A nanobody against a self-protective colicin-like immunity protein

The starting nanobody sits against a largely helical surface of its target, a self-protective colicin-like immunity protein from Nocardiopsaceae. All structures and outcomes here are computed predictions, not laboratory measurements.

Target sequence: MSSAPVAPYVELCRQFVRGGMTASCFESLFLVMYKSEMRELESHYSDMAELFWAVDAYCPDPDIRDSSDLDEEQLRSAARGFVEAVQGEV

Starting design: QVQLQESGGGLVQAGGSLRLSCAASGRTSGLNLIGWFRKAPGKEREFVAAIETGIDEIYYADSVKGRFAFSRDNAKNTVYLQMNSLKPEDTAVYYCVAVELLSRTSKKKDFEVYWGQGTQVTVSS

The two are predicted to dock like this:
């Protein structure tokens, strides 16, 4: 059952990684799913936590971003890593 | 303070079409995304289609590209989802969703998600 609980997140990440949506859209859609989701993510808990951290640390404004924040390309890199981690486990 | 009202769901045979509507009311000027999610029995809630309002860009889940068409009527604060070539796996409750990004100060993200009540779409084979 490696992909069923996280499949919608994998699909979202793939679109973002390949340039199919802006980081702002990706952030919004991710948070809609993650914040309102009541399902168990046990098989992918650490992968989901790492991706959530990246979304939470994403800051689009370079004037307020510090060294602990992510820019758009770093967020895309995190989304790519999530897809690879989840697909590599399948 | 945003209310979303869906309509247009129903029962349709495979290969058929339906058009969903979502009327938004209240303080809609701050919304940065409006779109559709669906929840099928035994499956997770998933993204279907949405518009990023600031740049008028429309996004689709891969599973619906080429079959569903999203549109918006700004004068009516209404979005639509034209669903063509429907399949039994499209059976779900479809929810209108809107996102308001309130603040990004001090690294805290402050946003609101508004959900409609949902409209049932059932596709029979």
């Amino acid at each position: 059952m490696s992909s069923a609980p996280v499949a919608p997140y994998v699909e979202l990440c793939r679109q973002f990684v390949r340039g199919g949506m802006t980081a702002s859209c990706f952030e919004s859609l991710f948070l809609v799913m993650y914040k309102s989701e009541m399902r168990e993510l046990e098989s992918h808990y650490s992968d989901m936590a790492e991706l959530f951290w990246a979304v939470d640390a994403y800051c689009p404004d370079p004037d307020i971003r510090d060294s602990s924040d992510l820019d758009e390309e770093q967020l895309r890199s995190a989304a790519r890593g999530f897809v690879e981690a989840v697909q590599g486990e399948v | 303070q945003v209310q979303l009202q869906e309509s247009g769901g129903g029962l349709v045979q495979a290969g058929g079409s339906l058009r969903l509507s979502c009327a938004a009311s209240g303080r809609t000027s701050g919304l940065n995304l409006i779109g559709w999610f669906r929840k099928a029995p035994g499956k997770e809630r998933e993204f279907v289609a949405a518009i990023e309002t600031g740049i008028d860009e429309i996004y689709y889940a891969d599973s619906v590209k080429g079959r569903f068409a999203f549109s918006r009527d700004n004068a009516k604060n209404t979005v639509y989802l034209q669903m063509n070539s429907l399949k039994p796996e499209d059976t779900a409750v479809y929810y209108c969703v809107a996102v308001e990004l309130l603040s990004r100060t001090s690294k805290k993200k402050d946003f609101e998600v508004y959900w409609g009540q949902g409209t049932q779409v059932t596709v029979s084979s």

Numbering runs sequentially along each chain, without an antibody scheme. The binder's framework residues Phe37, Phe47 and Trp115 cover a nonpolar patch formed by target Leu29, Val32 and Met33. CDR2 lies by target residues 20 to 25, while CDR3 brings positive charges to target Glu27, Asp66 and Asp69. Every substitution is made in the binder.

1. What does p.Leu33Met + p.Phe111Trp do? Leu33 in CDR1 rests on target Leu29, and Phe111 in CDR3 on target Leu31 and Lys35. Predicted binding is essentially unchanged, so the starting design stays. Both new residues keep those partners; Met33 adds target Ser28, and Trp111 makes a backbone hydrogen bond with Lys35. Small gains and losses elsewhere in CDR3 may cancel out.

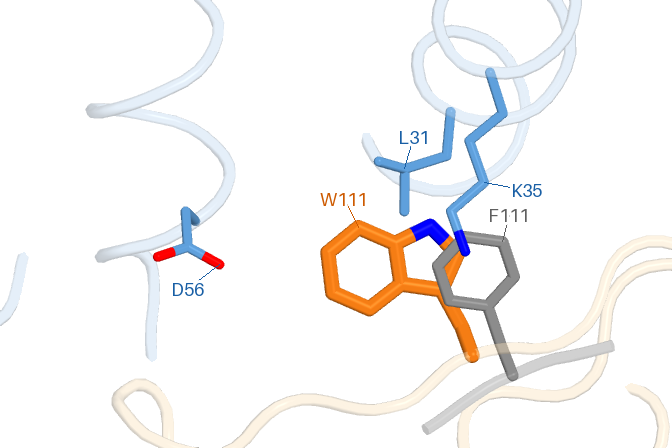
The p.Phe111Trp site beside target Leu31, Lys35 and Asp56, with the old side chain gray, the new one orange and target residues blue. These views use one predicted model apiece and draw its polar contacts as dashes; the text goes by what most predictions agree on, which may be fewer bonds.

2. How does p.Leu33Phe + p.Ile55Leu fare? Leu33 contacts target Leu29, while Ile55 in CDR2 only grazes target Thr22. The calculation shows no preference, and neither substitution is kept. Phe33 reaches Ser28 as well as Leu29, and Leu55 remains peripheral. Position 33 seems to accept several nonpolar shapes.

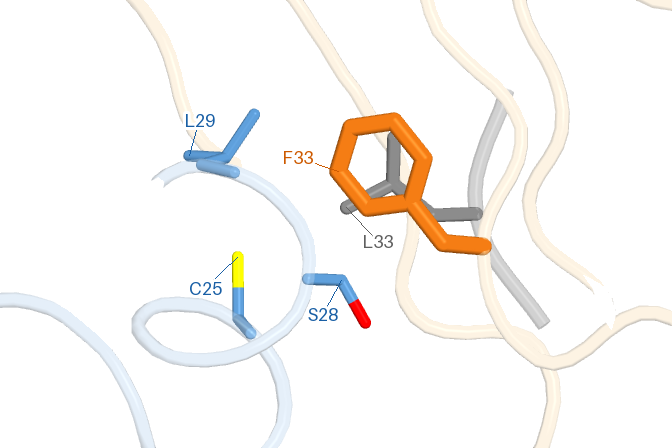
The p.Leu33Phe site with target Cys25, Ser28 and Leu29.

3. What follows from p.Tyr59Phe, which removes a hydroxyl? Tyr59 in CDR2 lies against target Gly20, Met21 and Cys25. The modelled interface improves, and this mutant becomes the best design so far. Phe59 has the same neighbors, so new contacts do not explain the gain. Plausibly, this fairly nonpolar site suits a ring with no polar group to satisfy.

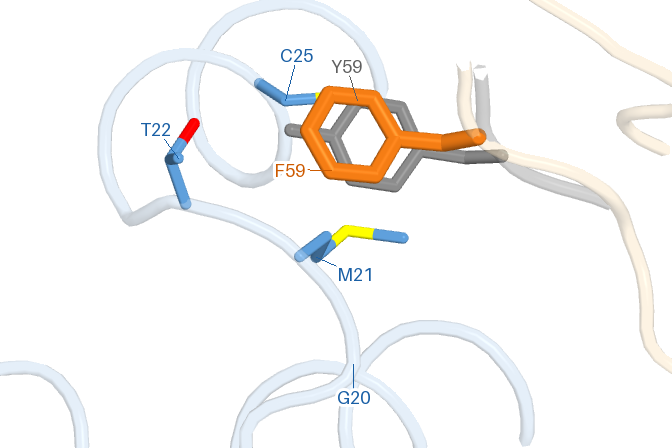
The p.Tyr59Phe site with target Gly20, Met21, Thr22 and Cys25.

4. What is the effect of p.Ile55Val + p.Phe111Ile? Ile55 brushes target Thr22, and Phe111 leans on target Leu31 and Lys35. The pair is computed to be neutral and is left behind. Val55 has no stable contact, while Ile111 keeps both partners. Position 111 apparently does not need an aromatic ring.

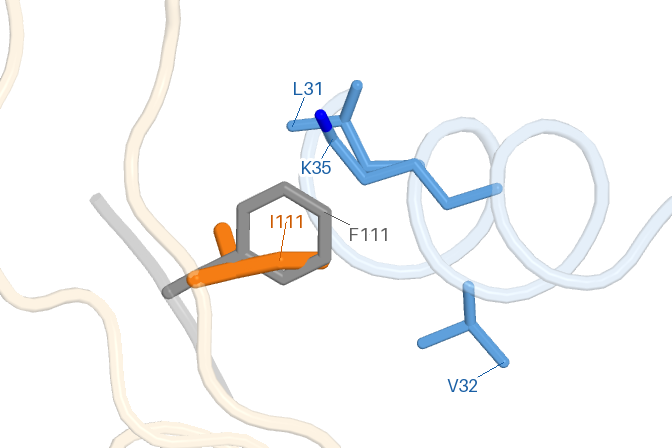
The p.Phe111Ile site with target Leu31, Val32 and Lys35.

5. What happens with p.Arg104Ser + p.Lys109Met? Both original CDR3 residues form salt bridges with target Glu27. Arg104 also touches target Pro60, while Lys109 touches target Asp56 and hydrogen-bonds to the backbone of target Val55 and Tyr58. Predicted binding is weaker, and the mutant is dropped. Neither replacement holds a steady contact. This acidic region probably wants positive charge, though the blame cannot be divided between the two.

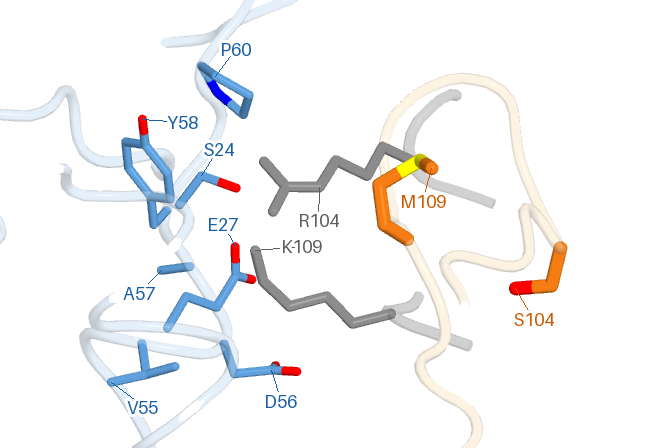
The p.Arg104Ser + p.Lys109Met sites near target Glu27, Val55, Asp56, Tyr58 and Pro60.

6. What does p.Leu101Arg + p.Ser106Thr bring? Neither of these CDR3 residues has a steady partner on the target. The mutant is favored by the calculation and becomes the best design so far. Arg101 forms a salt bridge with target Glu27, and Thr106 meets target Ile64. Binder Phe111 also trades Lys35 for Glu27 and Ser28. Added charge pairing is a plausible cause, but neither substitution is tested alone.

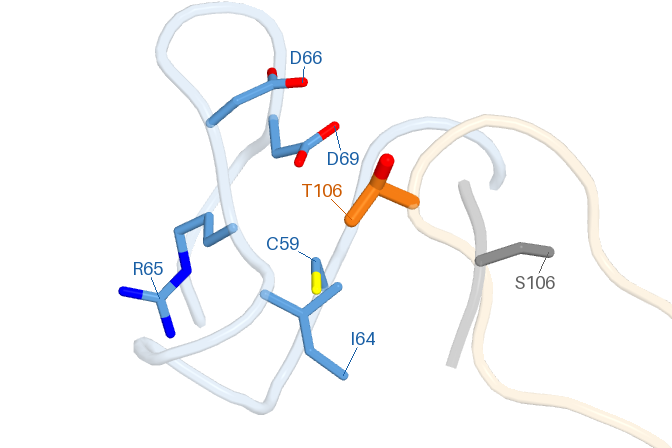
The p.Ser106Thr site near target Ile64, Asp66 and Asp69, with the old binder laid onto the new pose.

7. How does p.Phe59Tyr + p.Thr106Arg compare? Phe59 covers target Gly20, Met21 and Cys25, and Thr106 touches target Ile64. The modelled interface deteriorates, so both are discarded. Tyr59 keeps the same neighbors, while Arg106 leaves Ile64 for a salt bridge with target Asp66. Given mutant 3, the returning hydroxyl is the likelier culprit, and the new salt bridge does not rescue the pair.

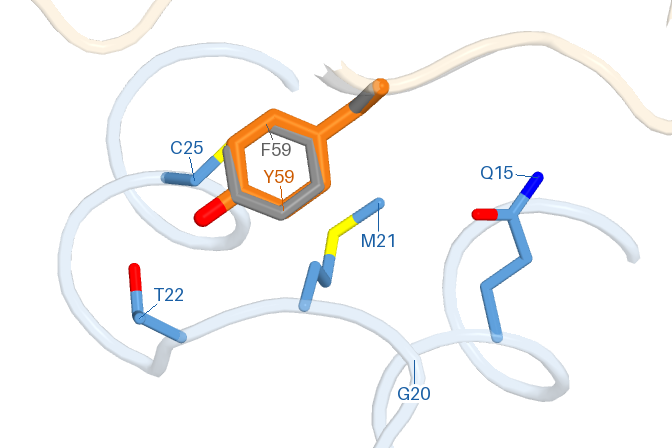
The p.Phe59Tyr site with target Gly20, Met21 and Cys25.

8. What comes of p.Arg101Gly + p.Thr106Leu? Arg101 pairs with target Glu27, and Thr106 rests on target Ile64. This combination is expected to hurt and is not kept. Leu106 still reaches Ile64, but Gly101 loses the salt bridge, and binder Lys107 loses its own to target Asp66. Lost charge and a more flexible loop could both contribute.

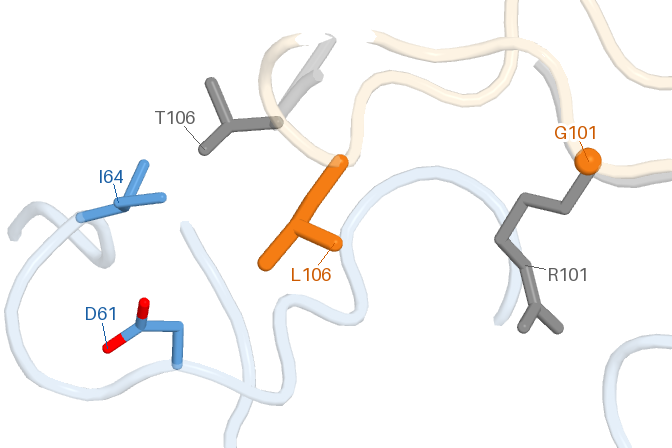
The p.Arg101Gly + p.Thr106Leu sites with target Asp61 and Ile64, the old binder laid onto the new pose.

9. What does p.Glu52Leu + p.Val97Met do? Glu52 in CDR2 hydrogen-bonds to target Thr22 and Ser24, and Val97 at the base of CDR3 lightly touches target Val32. Predicted binding is far weaker, and the mutant is set aside. Its placement is too uncertain to read contacts from. Leucine cannot make glutamate's side-chain hydrogen bonds, and methionine may crowd its site; either could be responsible.

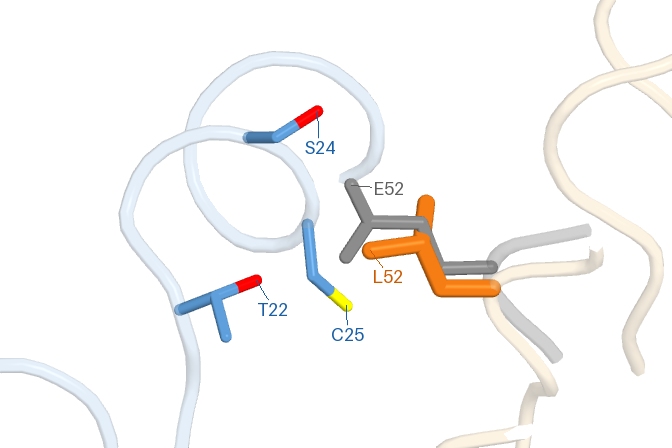
The p.Glu52Leu site with target Thr22, Ser24 and Cys25.

10. How does p.Phe59Leu + p.Thr106Ser turn out? Phe59 spans target Gly20, Met21 and Cys25, while Thr106 contacts target Ile64. The calculation disfavors the pair, which is not adopted. Leu59 no longer reaches Gly20, and Ser106 touches target Pro60 instead of Ile64. Leucine may cover this surface less well than a flat ring, though serine could share the cost.

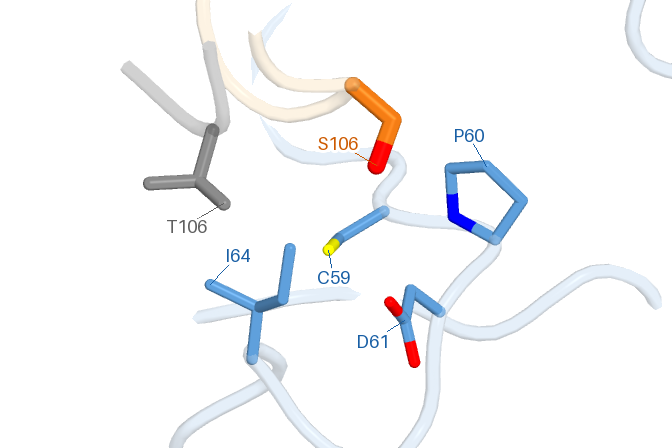
The p.Thr106Ser site near target Pro60 and Ile64, with the old binder laid onto the new pose.

11. What does p.Arg104Tyr do alone? In the best design so far, Arg104 no longer has a steady target contact. The substitution is computed to be unfavorable, so arginine stays. Tyr104 finds no partner either, leaving the result unexplained by contacts.

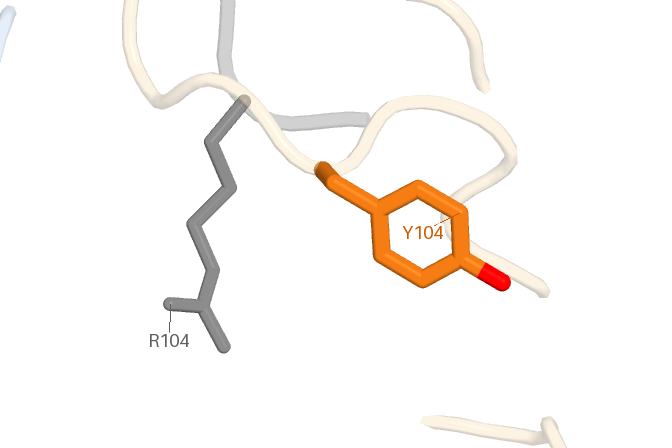
The p.Arg104Tyr site, with the old binder laid onto the new pose and no target residue close enough to draw.

12. What about p.Phe59Met + p.Arg104Tyr? Phe59 sits on target Gly20, Met21 and Cys25, and Arg104 lacks a stable partner. The modelled interface deteriorates, and neither is retained. Met59 keeps only Met21, while Tyr104 skims target Ile64. Reduced coverage at position 59 may matter, but p.Arg104Tyr is already disfavored alone in this background.

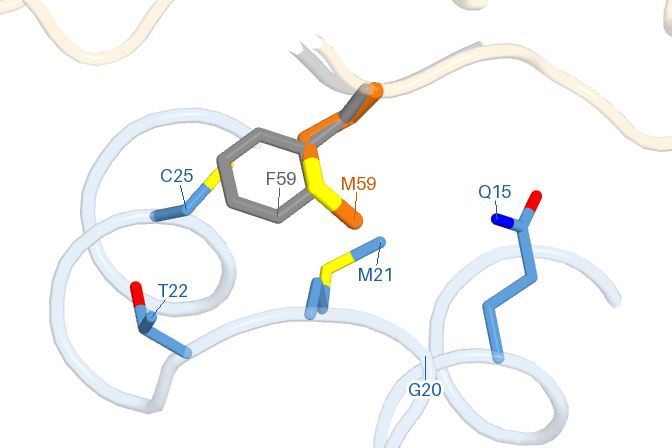
The p.Phe59Met site with target Gly20, Met21 and Cys25.

13. What follows from p.Val99Tyr + p.Val113Thr? In CDR3, Val99 just reaches target Val32, and Val113 rests against it. Predicted binding is stronger, making this the best design so far. Tyr99 spreads over target Ser28, Leu31 and Val32, while Thr113 keeps Val32 and adds target Lys35. Binder Phe111 returns to Lys35. The ring probably fills unused space along the helix, although the credit belongs to the pair.

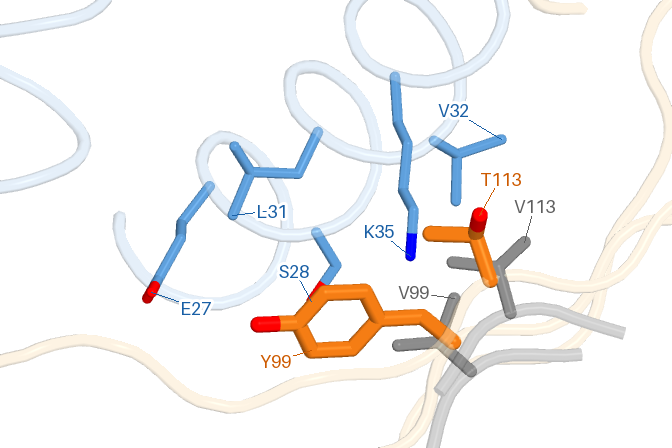
The p.Val99Tyr + p.Val113Thr sites with target Ser28, Leu31, Val32 and Lys35.

14. What is the effect of p.Ala50Pro? Ala50 in CDR2 makes slight contact with target Leu29. Proline is expected to hurt, so alanine remains. Pro50 sits more fully on Leu29, but binder Val97 loses target Val32, and binder Trp115 loses its hydrogen bond to that residue's backbone. Proline's rigid ring may distort the strand and shift the binding face.

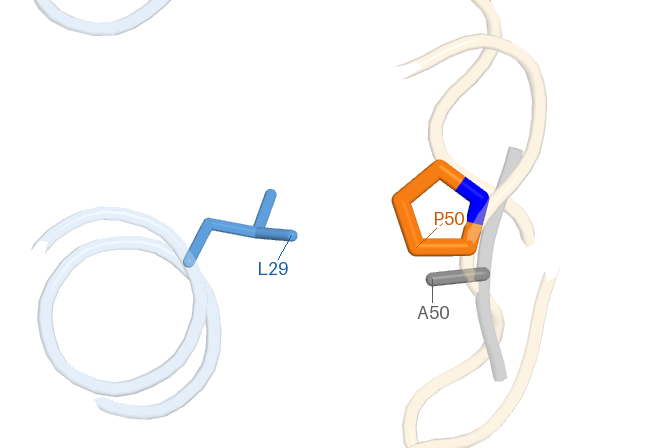
The p.Ala50Pro site with target Leu29.

15. How does p.Thr106Arg fare alone? Thr106 now has no steady target contact. Predicted binding hardly moves, and threonine stays. Arg106 makes no lasting contact either, which suggests that this position contributes little in the current pose.

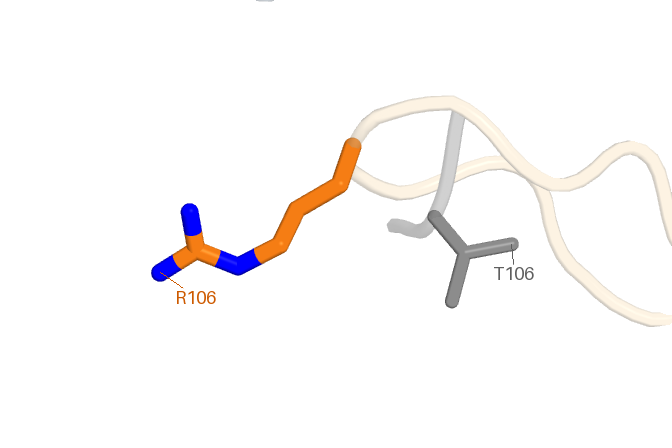
The p.Thr106Arg site, with no target residue close enough to draw.

16. What does p.Arg104Tyr do in this background? Arg104 now grazes target Ile64. The calculation finds little difference, and arginine is kept. Tyr104 grazes the same residue, while binder Glu52 loses its hydrogen bond to target Ser24. The contrast with mutant 11 suggests that this substitution's effect depends on the surrounding design.

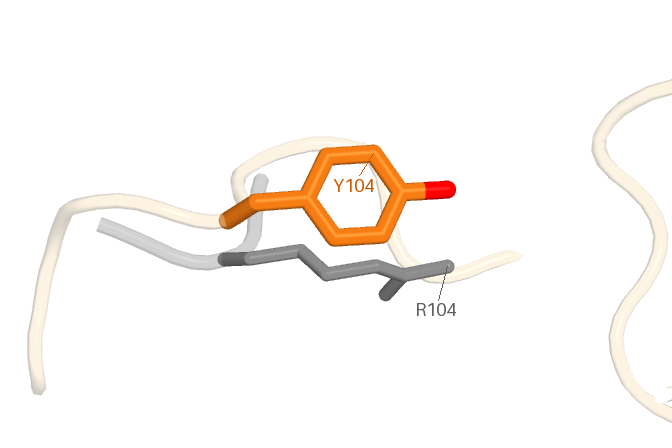
The p.Arg104Tyr site, with no target residue near enough to show.

The best design overall is mutant 13, carrying p.Tyr59Phe + p.Val99Tyr + p.Leu101Arg + p.Ser106Thr + p.Val113Thr. The calculation strongly favors it over the start, with moderate confidence in its interface.

Final design: QVQLQESGGGLVQAGGSLRLSCAASGRTSGLNLIGWFRKAPGKEREFVAAIETGIDEIFYADSVKGRFAFSRDNAKNTVYLQMNSLKPEDTAVYYCVAYERLSRTTKKKDFETYWGQGTQVTVSS

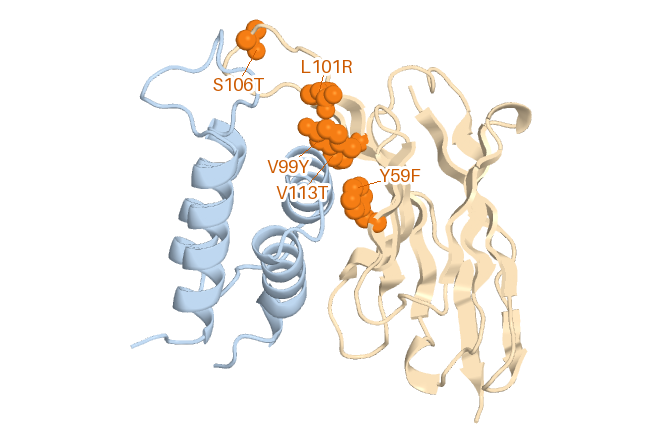
The final complex, with the target pale blue, the binder pale orange and side chains that differ from the start as orange spheres.

What does this target want? The predictions favor broad nonpolar coverage of target Leu29, Leu31, Val32 and Met33, supplied by binder Leu33, Phe37, Phe47, Tyr99, Phe111 and Trp115, with Thr113 alongside. Positions 33 and 111 tolerate several hydrophobic side chains. Over target Gly20, Met21 and Cys25, the preferred residue is phenylalanine at binder position 59, the only favorable substitution tested alone.

Around this core, the predictions favor polar partners: binder Glu52 for target Thr22 and Ser24, Lys109 for target Glu27, and Lys107 for target Asp66. Binder Arg101 arrives in a favored pair, but its salt bridge does not persist in the final model. The changes to avoid are proline at position 50, tyrosine at 59, removing the positive charges at 104 and 109 together, and especially p.Glu52Leu + p.Val97Met.